# Redesigning a helical minibinder against a DUF4352 domain-containing protein from Halobaculum

The target is a DUF4352 domain-containing protein from Halobaculum, and the binder is a small helical protein.

Target sequence: MSSSPVNRAITDEFDVRLVGVADDVESTDGGLFNDEEPATATVLFFEVENVGDEPVEWWYDEHDVLDEERYQYATDDSMGVGLGGSQSVDWLPPHWYAKIEIRPGARARCVTAIAEFPSEATIDRVYYEYDDVEYELAVNRDELESPPV

Starting binder sequence: MSEELRRSMREVKDFIRKASKSDRLKRKTLEYRGKTIEVYASSGEVRIEVFDGDELILEITFPPKDPIDYVVLVFIAVNNPDRYEEHYERLR

Backbone model:
């Protein structure tokens, strides 16, 4: 019997750790794209290390998330997450990046979001694929510390 | 955010990410909420123009370093134009 690491994935390119999940995060700036009501999101926080020998890009919007009922959700630009690291985003602490090229041996704090994730759903797995780089990790929120927000 | 918005932003982001790897200027045109969006991109330049019919209503030229941030700005400008100037100034 073998087990996969929980909240972590290690590949040829990345050592990725899920370090926080925050539910029902709201932007107090109102809707960026002319929304009628403030949007909410579930926000995922990662620490990403480049364990390879080449610079490698990490992108917020290349993830899929699976809940415990096997429904799939894609990450996107909700609440201005794609501006993270480039400008101040009202709900996001500084130096959390939505997109970054990580030098070999370096680590970065990375962030992504799922708009209006159902309150009754529980995140089970996270998938990533961009170019030839991919990873998959199992999620156990009971093993996570409080999210940075 | 709407499926149309998500798809349209993804299309522009993917085009820019691919086109920025070459010094040859490439062009992409798409329709979004009754506007025509024209994107020009190379390793040295990204320019986005938005048209309402024949009228150029927005033109944004970016340095290549952070072109994806400005994709978000263009779609703010089309969907929520009162907020465009504020977010543009934050990125300066």
């Amino acid at each position: 019997m073998s087990s996969s690491p929980v909240n972590r994935a290690i590949t040829d390119e990345f050592d990725v750790r899920l370090v926080g999940v925050a539910d029902d995060v709201e932007s107090t700036d109102g809707g960026l794209f002319n929304d009628e009501e403030p949007a909410t999101a579930t926000v995922l926080f990662f620490e990403v290390e480049n364990v390879g020998d080449e610079p490698v890009e990490w992108w917020y919007d290349e993830h899929d998330v699976l809940d415990e009922e096997r429904y799939q959700y894609a990450t996107d630009d909700s609440m201005g997450v794609g501006l993270g690291g480039s400008q101040s985003v009202d709900w996001l602490p500084p130096h959390w990046y939505a997109k970054i090229e990580i030098r070999p041996g370096a680590r970065a704090r990375c962030v992504t979001a799922i708009a209006e994730f159902p309150s009754e759903a529980t995140i089970d797995r996270v998938y990533y694929e961009y170019d030839d780089v991919e990873y998959e990790l199992a999620v156990n929120r009971d093993e996570l510390e409080s999210p940075p927000v | 955010m709407s499926e149309e918005l998500r798809r349209s932003m993804r299309e522009v982001k993917d085009f820019i990410r691919k086109a920025s790897k070459s010094d040859r200027l490439k062009r992409k045109t798409l329709e979004y909420r009754g506007k025509t969006i024209e994107v020009y991109a190379s390793s040295g330049e990204v320019r986005i123009e938005v048209f309402d019919g024949d009228e150029l209503i927005l033109e944004i030229t970016f340095p290549p370093k952070d072109p994806i941030d400005y994709v978000v700005l263009v779609f703010i400008a089309v969907n929520n134009p009162d907020r465009y100037e504020e977010h543009y100034e934050r990125l300066r």

All structures and effects described here are computed; they are plausible predictions from a structural model, and none has been tested by measurement.

## Helices 1 and 2 beside target Asp77 and Phe33

The first mutant carries Lys13→Asp and Val72→Ile, and together they are predicted to weaken binding greatly. In the starting design, which is the first incumbent, Lys13 on helix 1 hydrogen-bonds to target Tyr60 and forms salt bridges with target Asp61 and Asp77. Val72 on helix 2 rests against target Phe33 and Leu83. The model does not place the mutant reliably, so its new contacts are unknown. A likely reason for the loss is that Asp13 puts a negative charge where the target is already negative. The starting design remains the incumbent.

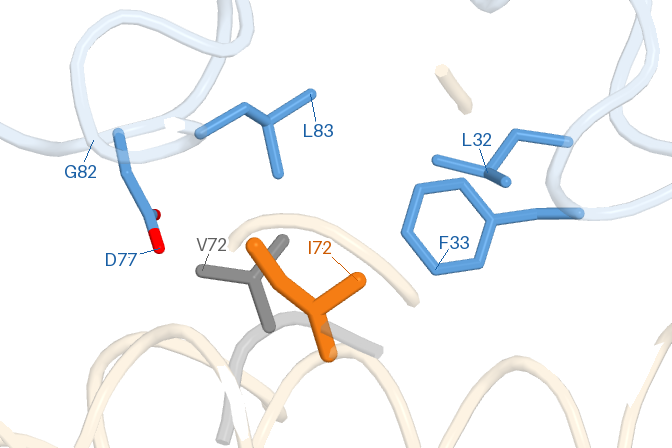
Val72→Ile on the binder, with the old side chain in gray, the new one in orange and target residues, including Phe33 and Leu83, in blue. The close-ups each come from a single predicted structure, whose polar contacts are dashed; the text counts only contacts that most of the models share.

Asn79→Thr and Arg83→Lys, at the end of helix 2 and on helix 3, come out behind in the prediction. Asn79 packs against target Phe33, and its backbone hydrogen-bonds to target Asn34. Thr79 keeps the packing and gains a side-chain hydrogen bond to the backbone of Phe33, but the link to Asn34 goes. Arg83 hydrogen-bonds to the backbone of target Asp29, whereas Lys83 finds no lasting partner. The binder also shifts, and Met1 and Met9 lose their packing on target Asp77. The lost contacts probably outweigh the new ones, though the two replacements cannot be separated. The incumbent stays.

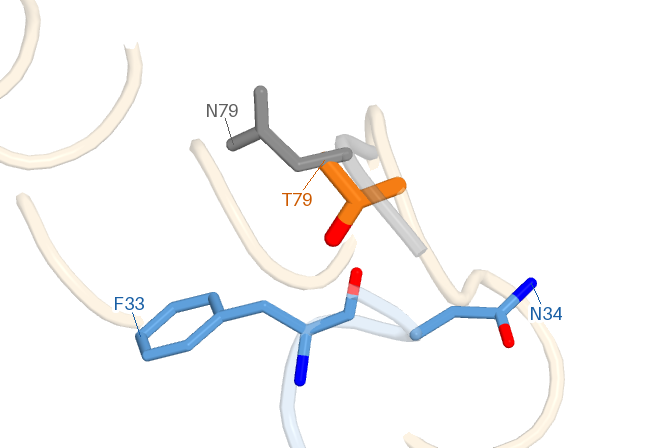
Asn79→Thr on the binder, shown with target Phe33 and Asn34.

With Asp69→Tyr on helix 2 and His87→Tyr on helix 3, computed binding goes down. Asp69 touches target Leu83, hydrogen-bonds to target Ser86 and pairs with target Lys99. Tyr69 gives up all of this for a marginal contact with Lys99. Tyr87 still packs on target Leu32, as His87 does. The clearest local change is therefore at position 69, where the large aromatic ring seems to find no good surface, but the binder also shifts and the mutant does not isolate either replacement. Neither is kept.

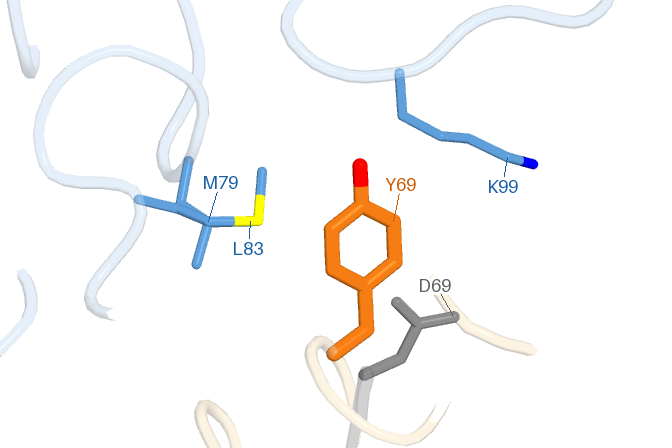
Asp69→Tyr on the binder, with the old binder laid onto the new pose, near target Met79, Leu83 and Lys99.

## The charged face of helix 1 and the helix 2 ridge

Arg10→Gln on helix 1 and Leu91→Thr near the end of helix 3 are together predicted to be deleterious. Arg10 hydrogen-bonds to the backbone of target Asp61 and forms a salt bridge with target Glu62, while Leu91 packs on target Gln87. The mutant's pose is too uncertain to show what replaces these contacts. Gln10 is polar but uncharged, so losing the attraction to Glu62 is a reasonable partial explanation. The starting design is still the incumbent.

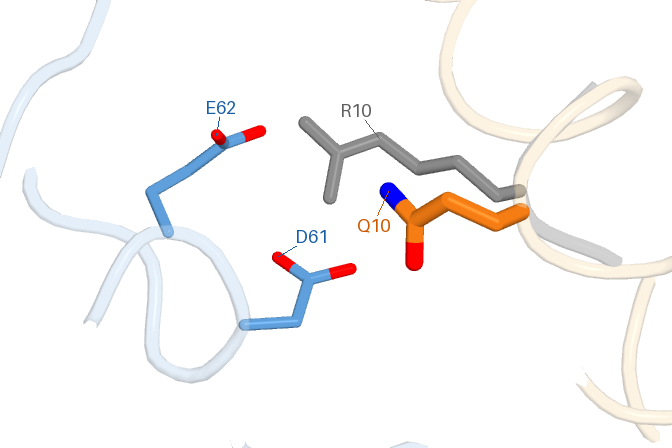
Arg10→Gln on the binder, shown with target Asp61 and Glu62.

The pair Arg6→Tyr and Phe75→Val falls far behind in the prediction. On helix 1, Arg6 lies against target Asp76 and forms a salt bridge with it; on helix 2, Phe75 packs against target Phe33. Again the model gives no dependable placement for the new side chains. Tyrosine cannot supply the positive charge that Asp76 pairs with, and valine offers less surface to Phe33, so either change could contribute. Both are dropped.

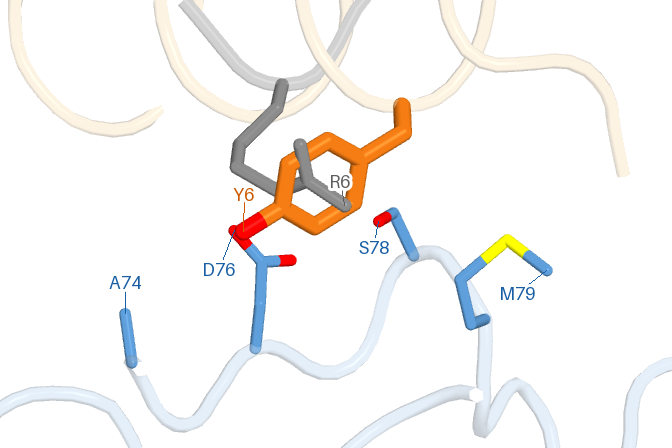
Arg6→Tyr on the binder, shown with target Ala74, Asp76, Ser78 and Met79.

Met9→Leu and Ile76→Ala are predicted to weaken binding. Met9 on helix 1 packs on target Phe33 and Asp77, and Ile76 on helix 2 packs on target Leu32 and Phe33. Where the replacements settle is unclear from the model. Alanine is much smaller than isoleucine and probably covers less of the greasy Leu32–Phe33 surface, although the part played by Leu9 remains unknown. The incumbent is unchanged.

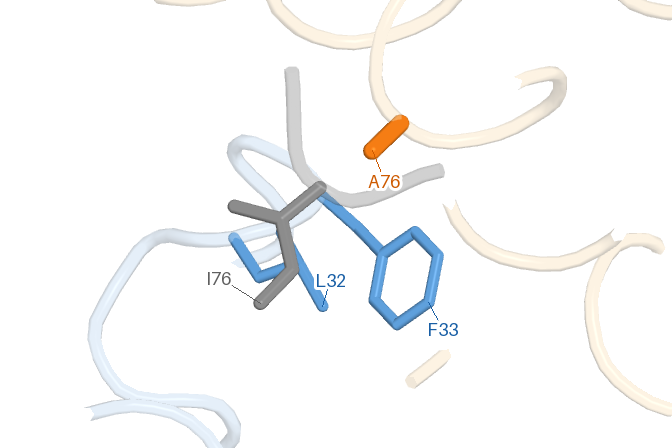
Ile76→Ala on the binder, shown with target Leu32 and Phe33.

## The target loop from Asp29 to Asn34, and Lys13

Asn80→Ser and Arg83→His, both facing this loop, are predicted to weaken binding by a large margin. The side chain of Asn80 hydrogen-bonds to the backbone of target Gly31 and Leu32 and packs on target Phe33 and Asn34; that of Arg83 hydrogen-bonds to the backbone of Asp29. The mutant has no trustworthy pose. Both new side chains are smaller, and they may fail to span the same distances. The starting design carries on.

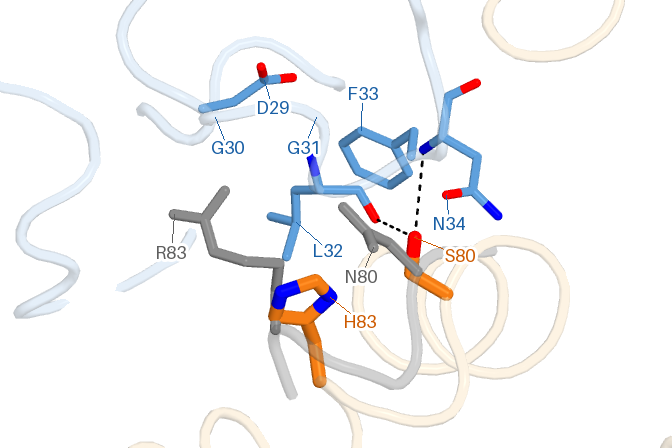
Asn80→Ser and Arg83→His on the binder, shown with target Asp29 to Asn34.

In the mutant with Lys13→Leu and Leu91→Ser, computed binding drops sharply. Lys13 has its hydrogen bond to target Tyr60 and its salt bridges to target Asp61 and Asp77, and Leu91 has its packing on target Gln87. What the new residues touch cannot be read from the uncertain model. Leucine has no charge with which to answer the two aspartates, which may explain part of the fall; the effect of Ser91 is not isolated. Neither replacement is carried forward.

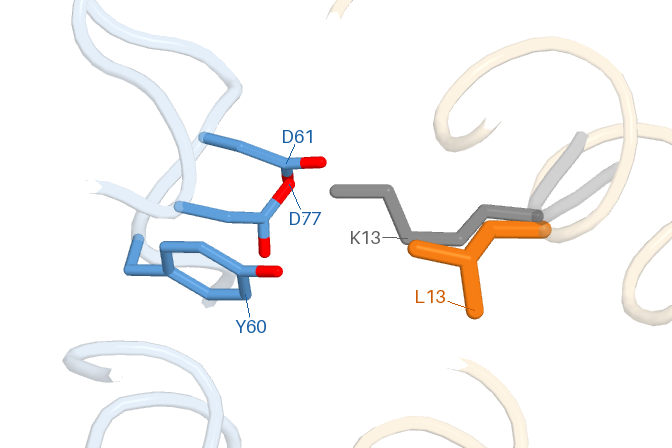
Lys13→Leu on the binder, with the mutant laid onto the earlier design's pose, near target Tyr60, Asp61 and Asp77.

## The binder's first residue and position 69

Met1→Pro and Asp69→Leu come out ahead in the prediction, and the double mutant becomes the incumbent. Met1 packs on target Asp76 and Asp77, but Pro1 sits against target Ser27, Thr28 and Asp29. Leu69 exchanges the polar contacts of Asp69 for packing on target Trp59. The binder shifts, so that Ser2 now hydrogen-bonds to target Asp35, while Arg10 loses its contacts with Asp61 and Glu62 and Lys13 its hydrogen bond to Tyr60. A nonpolar residue beside Trp59 plausibly helps, but the gain belongs to the pair and the new pose.

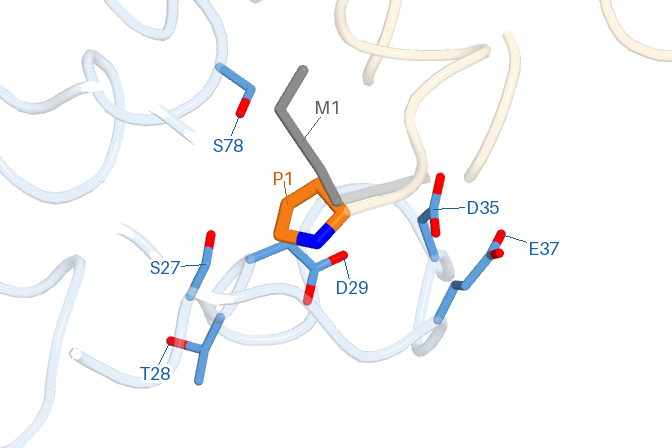
Met1→Pro on the binder, with the old binder laid onto the new pose, near target residues including Ser27, Thr28, Asp29 and Asp35.

Val72→Ile and Asn80→Gln, added to this incumbent, are predicted to be deleterious. Ile72 keeps the packing on target Phe33 but loses Val72's contact with target Val81. Gln80 still hydrogen-bonds to the backbone of target Gly31 and Leu32 and packs on Phe33 and Asn34. Elsewhere, binder Arg33 loses its salt bridge with target Asp35, and Asn79 loses its backbone hydrogen bond to Asn34 while its side chain gains one to the backbone of Phe33. These mixed changes do not clearly explain the result. The incumbent retains Val72 and Asn80.

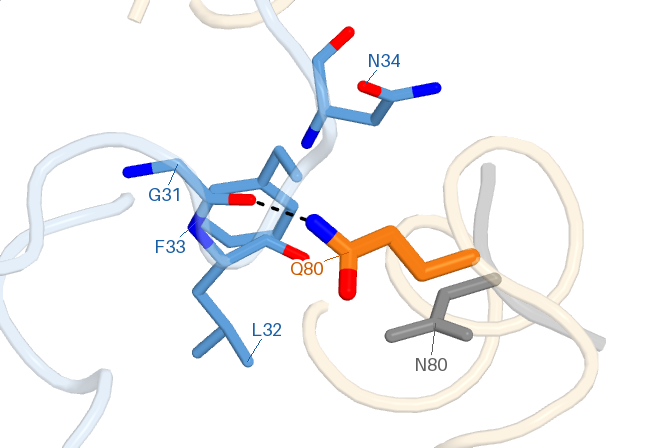
Asn80→Gln on the binder, shown with target Gly31, Leu32, Phe33 and Asn34.

## Target Trp59 and the acidic patch

With Lys13→Phe and Ile68→Ala, the mutant is far behind the incumbent in the prediction. Lys13 now hydrogen-bonds to the backbone of target Asp61 and forms salt bridges with Asp61 and Asp77. Ile68 on helix 2 packs on target Trp59, Tyr60, Asp61 and Asp77. The new contacts are not reliably modelled. Phenylalanine removes a positive charge from acidic surroundings and alanine removes bulk beside Trp59, so both may cost something. Lys13 and Ile68 stay.

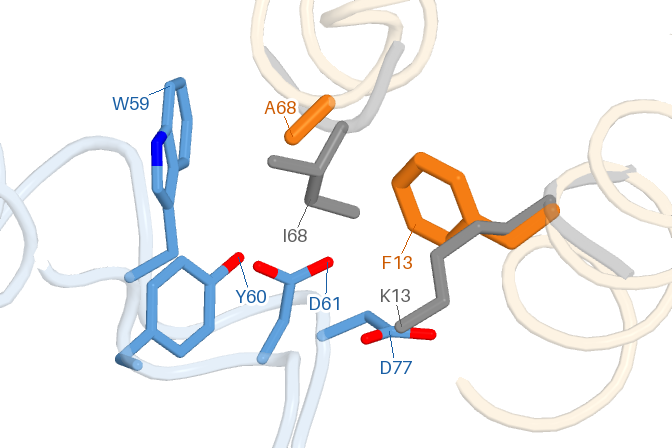
Lys13→Phe and Ile68→Ala on the binder, with the mutant laid onto the earlier design's pose, near target Trp59, Tyr60, Asp61 and Asp77.

Arg10→Met and Arg33→Trp are together predicted to be strongly deleterious. In the incumbent, Arg10 packs on target Ala74 and forms a salt bridge with target Asp77, while binder Arg33, in a loop, pairs with target Asp35. The mutant's arrangement is uncertain, but neither methionine nor tryptophan can replace a positive charge, and two salt bridges are probably lost. The incumbent remains as it is.

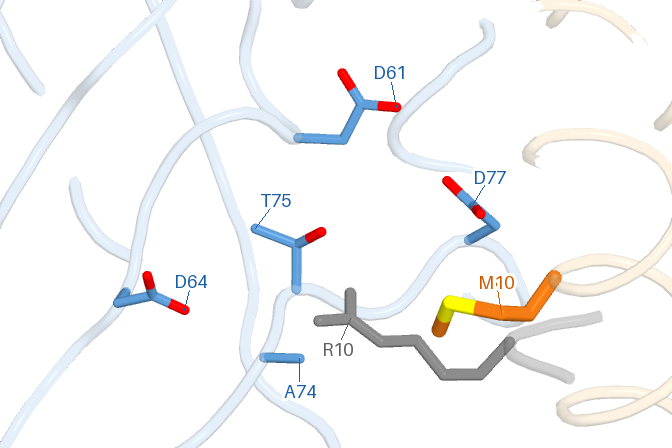
Arg10→Met on the binder, shown with target Asp61, Asp64, Ala74, Thr75 and Asp77.

Arg10→Asn and Arg17→Asn, both on helix 1, also send computed binding down sharply. Arg10 has the contacts just described, and Arg17 forms salt bridges with target Asp61 and Glu62. No firm pose shows the asparagines' contacts. They are short and uncharged, so the acidic patch probably loses two positive partners at once. Both arginines are retained.

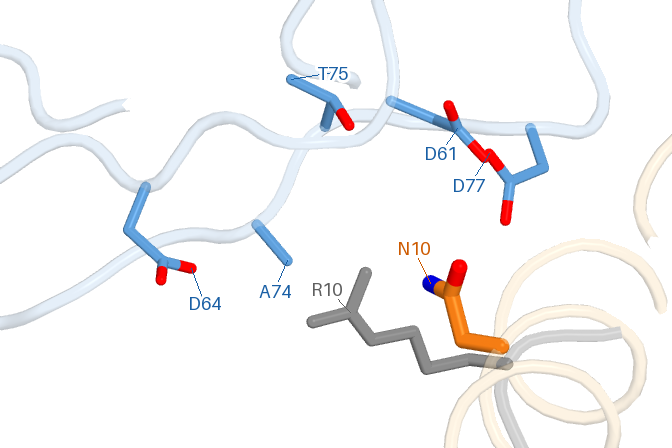
Arg10→Asn on the binder, shown with target Asp61, Asp64, Ala74, Thr75 and Asp77.

Arg17→Lys and Val72→Ile are together predicted to strengthen binding, and both enter the incumbent. Lys17 keeps the salt bridge with target Glu62 but not the one with Asp61. Ile72 still packs on target Phe33 and exchanges Val81 for Leu83. Arg10 also gains a hydrogen bond to the backbone of target Thr75. Lysine preserves the positive charge and isoleucine adds a little nonpolar bulk, which is consistent with the gain, but the mutant does not show which replacement matters more.

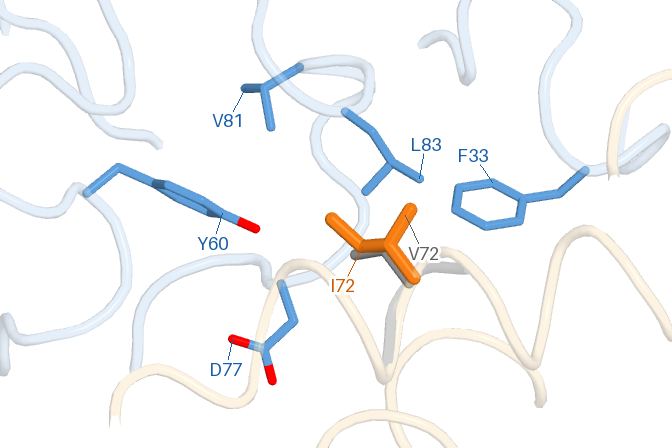
Val72→Ile on the binder in its later setting, shown with target residues including Phe33, Val81 and Leu83.

## From the binder's first residue to target Tyr130

Pro1→Leu and His87→Gln are predicted to weaken binding greatly. Leu1 leaves Ser27, Thr28 and Asp29 of the target and packs on Phe33, Asp77 and Ser78 instead. Gln87 keeps target Leu32 but drops Leu83. At a distance, Leu69 loses Trp59, and Asn80 loses its packing on Phe33. The nonpolar contacts lost on helices 2 and 3 may account for much of the fall, but its source cannot be assigned to one replacement. Pro1 and His87 remain.

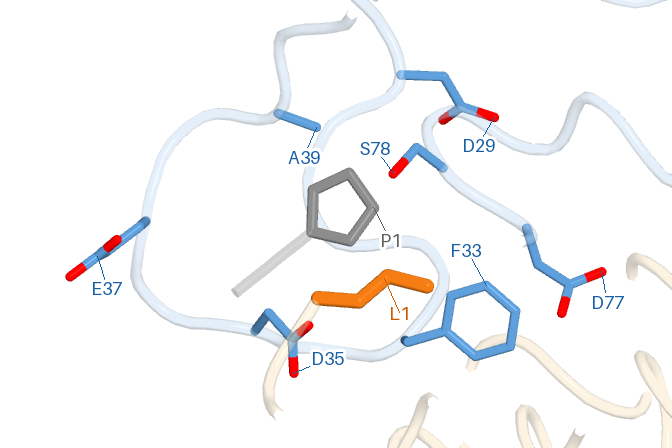
Pro1→Leu on the binder, shown with target residues including Asp29, Phe33, Asp77 and Ser78.

The mutant with Pro67→Arg and Ala77→Lys, both on helix 2, comes out ahead in the prediction and becomes the incumbent. Pro67 has no steady contact with the target, but Arg67 forms a salt bridge with target Glu62 and packs on target Tyr130. Position 77 makes no steady contact before or after. Lys13 shifts a salt bridge from Asp77 to Glu62, and Lys17 gains a hydrogen bond to the backbone of target Glu129. The new positive charge next to Glu62 is the likeliest contributor, though Lys77 is not tested alone.

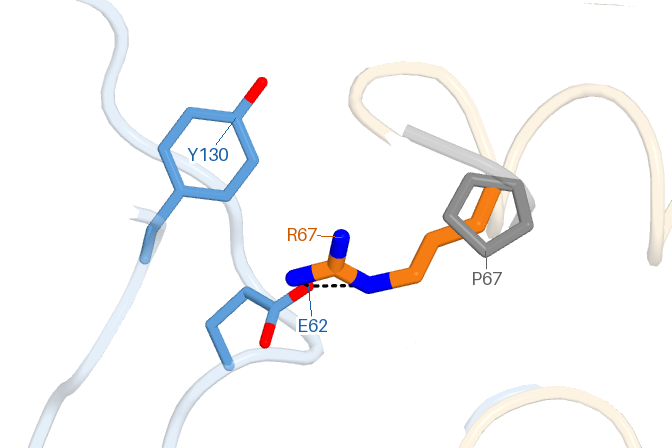
Pro67→Arg on the binder, shown with target Glu62 and Tyr130.

Met9→Val and Ile68→Leu are predicted to be strongly deleterious. Val9 still packs on target Asp77 and Ser78 but no longer on Phe33. Leu68 keeps all of Ile68's partners: Trp59, Tyr60, Asp61 and Asp77. Binder Leu73 also loses target Leu83. Valine's smaller size may explain the lost Phe33 contact, yet these modest changes hardly account for so large a fall. The incumbent keeps Met9 and Ile68.

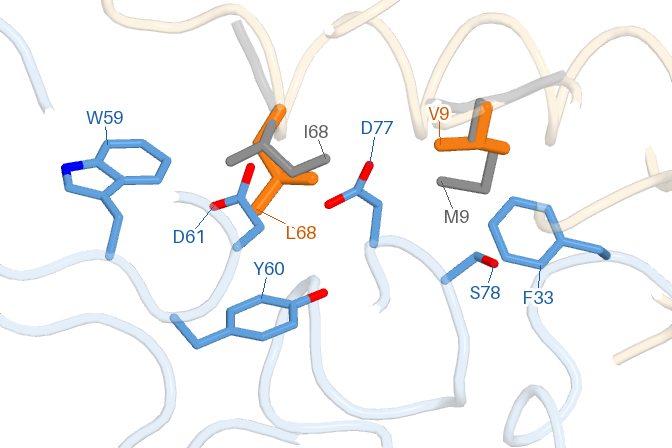
Met9→Val and Ile68→Leu on the binder, shown with target residues including Phe33, Trp59 and Asp77.

Asp66→Met and Asn80→Glu leave the mutant far behind in the prediction. Met66 packs on target Trp59, which Asp66 only grazes. Glu80 keeps its hydrogen bond to target Asn34 and its packing on Phe33 and Asn34, but loses the hydrogen bonds to the backbone of Gly31 and Leu32 and the packing on Leu32. Losing these loop contacts is a plausible cause, despite a new hydrogen bond from Arg83 to the backbone of Gly31. Neither replacement is kept.

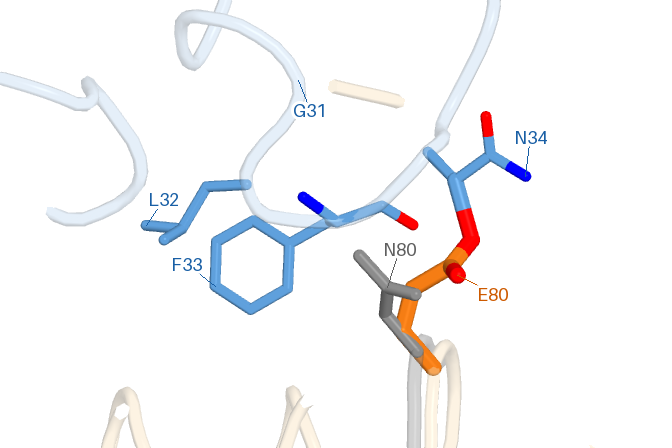
Asn80→Glu on the binder, shown with target Gly31, Leu32, Phe33 and Asn34.

## The complete interface

The overall best design is therefore the incumbent with Pro1, Lys17, Arg67, Leu69, Ile72 and Lys77. It is predicted to bind far better than the starting design, and its modelled interface is confident.

Final binder sequence: PSEELRRSMREVKDFIKKASKSDRLKRKTLEYRGKTIEVYASSGEVRIEVFDGDELILEITFPPKDRILYVILVFIKVNNPDRYEEHYERLR

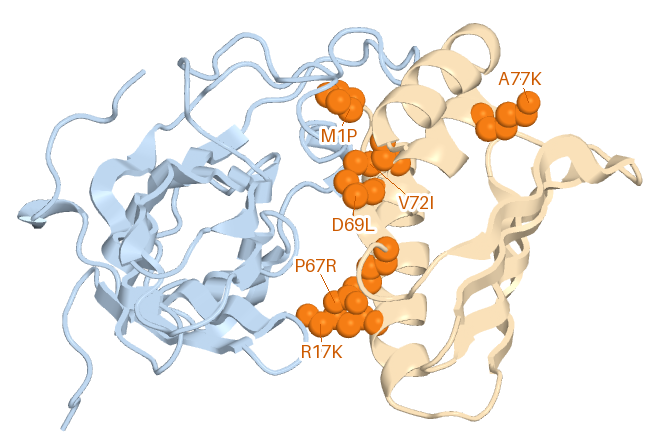
The whole final complex, with the target in pale blue, the binder in pale orange and the side chains that differ from the start as orange spheres.

## What this target wants from a binder

The predictions favor a binder that meets two kinds of surface. Against the acidic patch of target Asp61, Glu62 and Asp77, they favor positive side chains at binder positions 10, 13, 17 and 67. Every neutral or negative replacement tried at 10, 13 or 17 falls behind, always alongside a second change, whereas lysine at 17 is accepted in a winning pair.

Around target Leu32, Phe33, Trp59 and Leu83, the predictions favor well-fitted nonpolar side chains: Met9, Ile68, Leu69, Ile72, Phe75 and Ile76. Trimming positions 68, 75 or 76 appears risky, and even the similar Leu68 belongs to a losing pair. Ile72 appears in both losing and winning mutants, so its value depends on its companions or the pose. Position 69 accepts leucine in a winning pair, but tyrosine there is part of a losing one.

At the target loop, Asn80 is best left alone: serine, glutamine and glutamate all occur in losing mutants, although the contacts do not explain the glutamine result. Proline suits position 1 better than leucine in the combinations tried. Overall, the predictions advise against removing positive charge near the acidic patch, shaving the nonpolar ridge or disturbing the loop contacts. Because every mutant carries two replacements, these remain leads for single-change tests.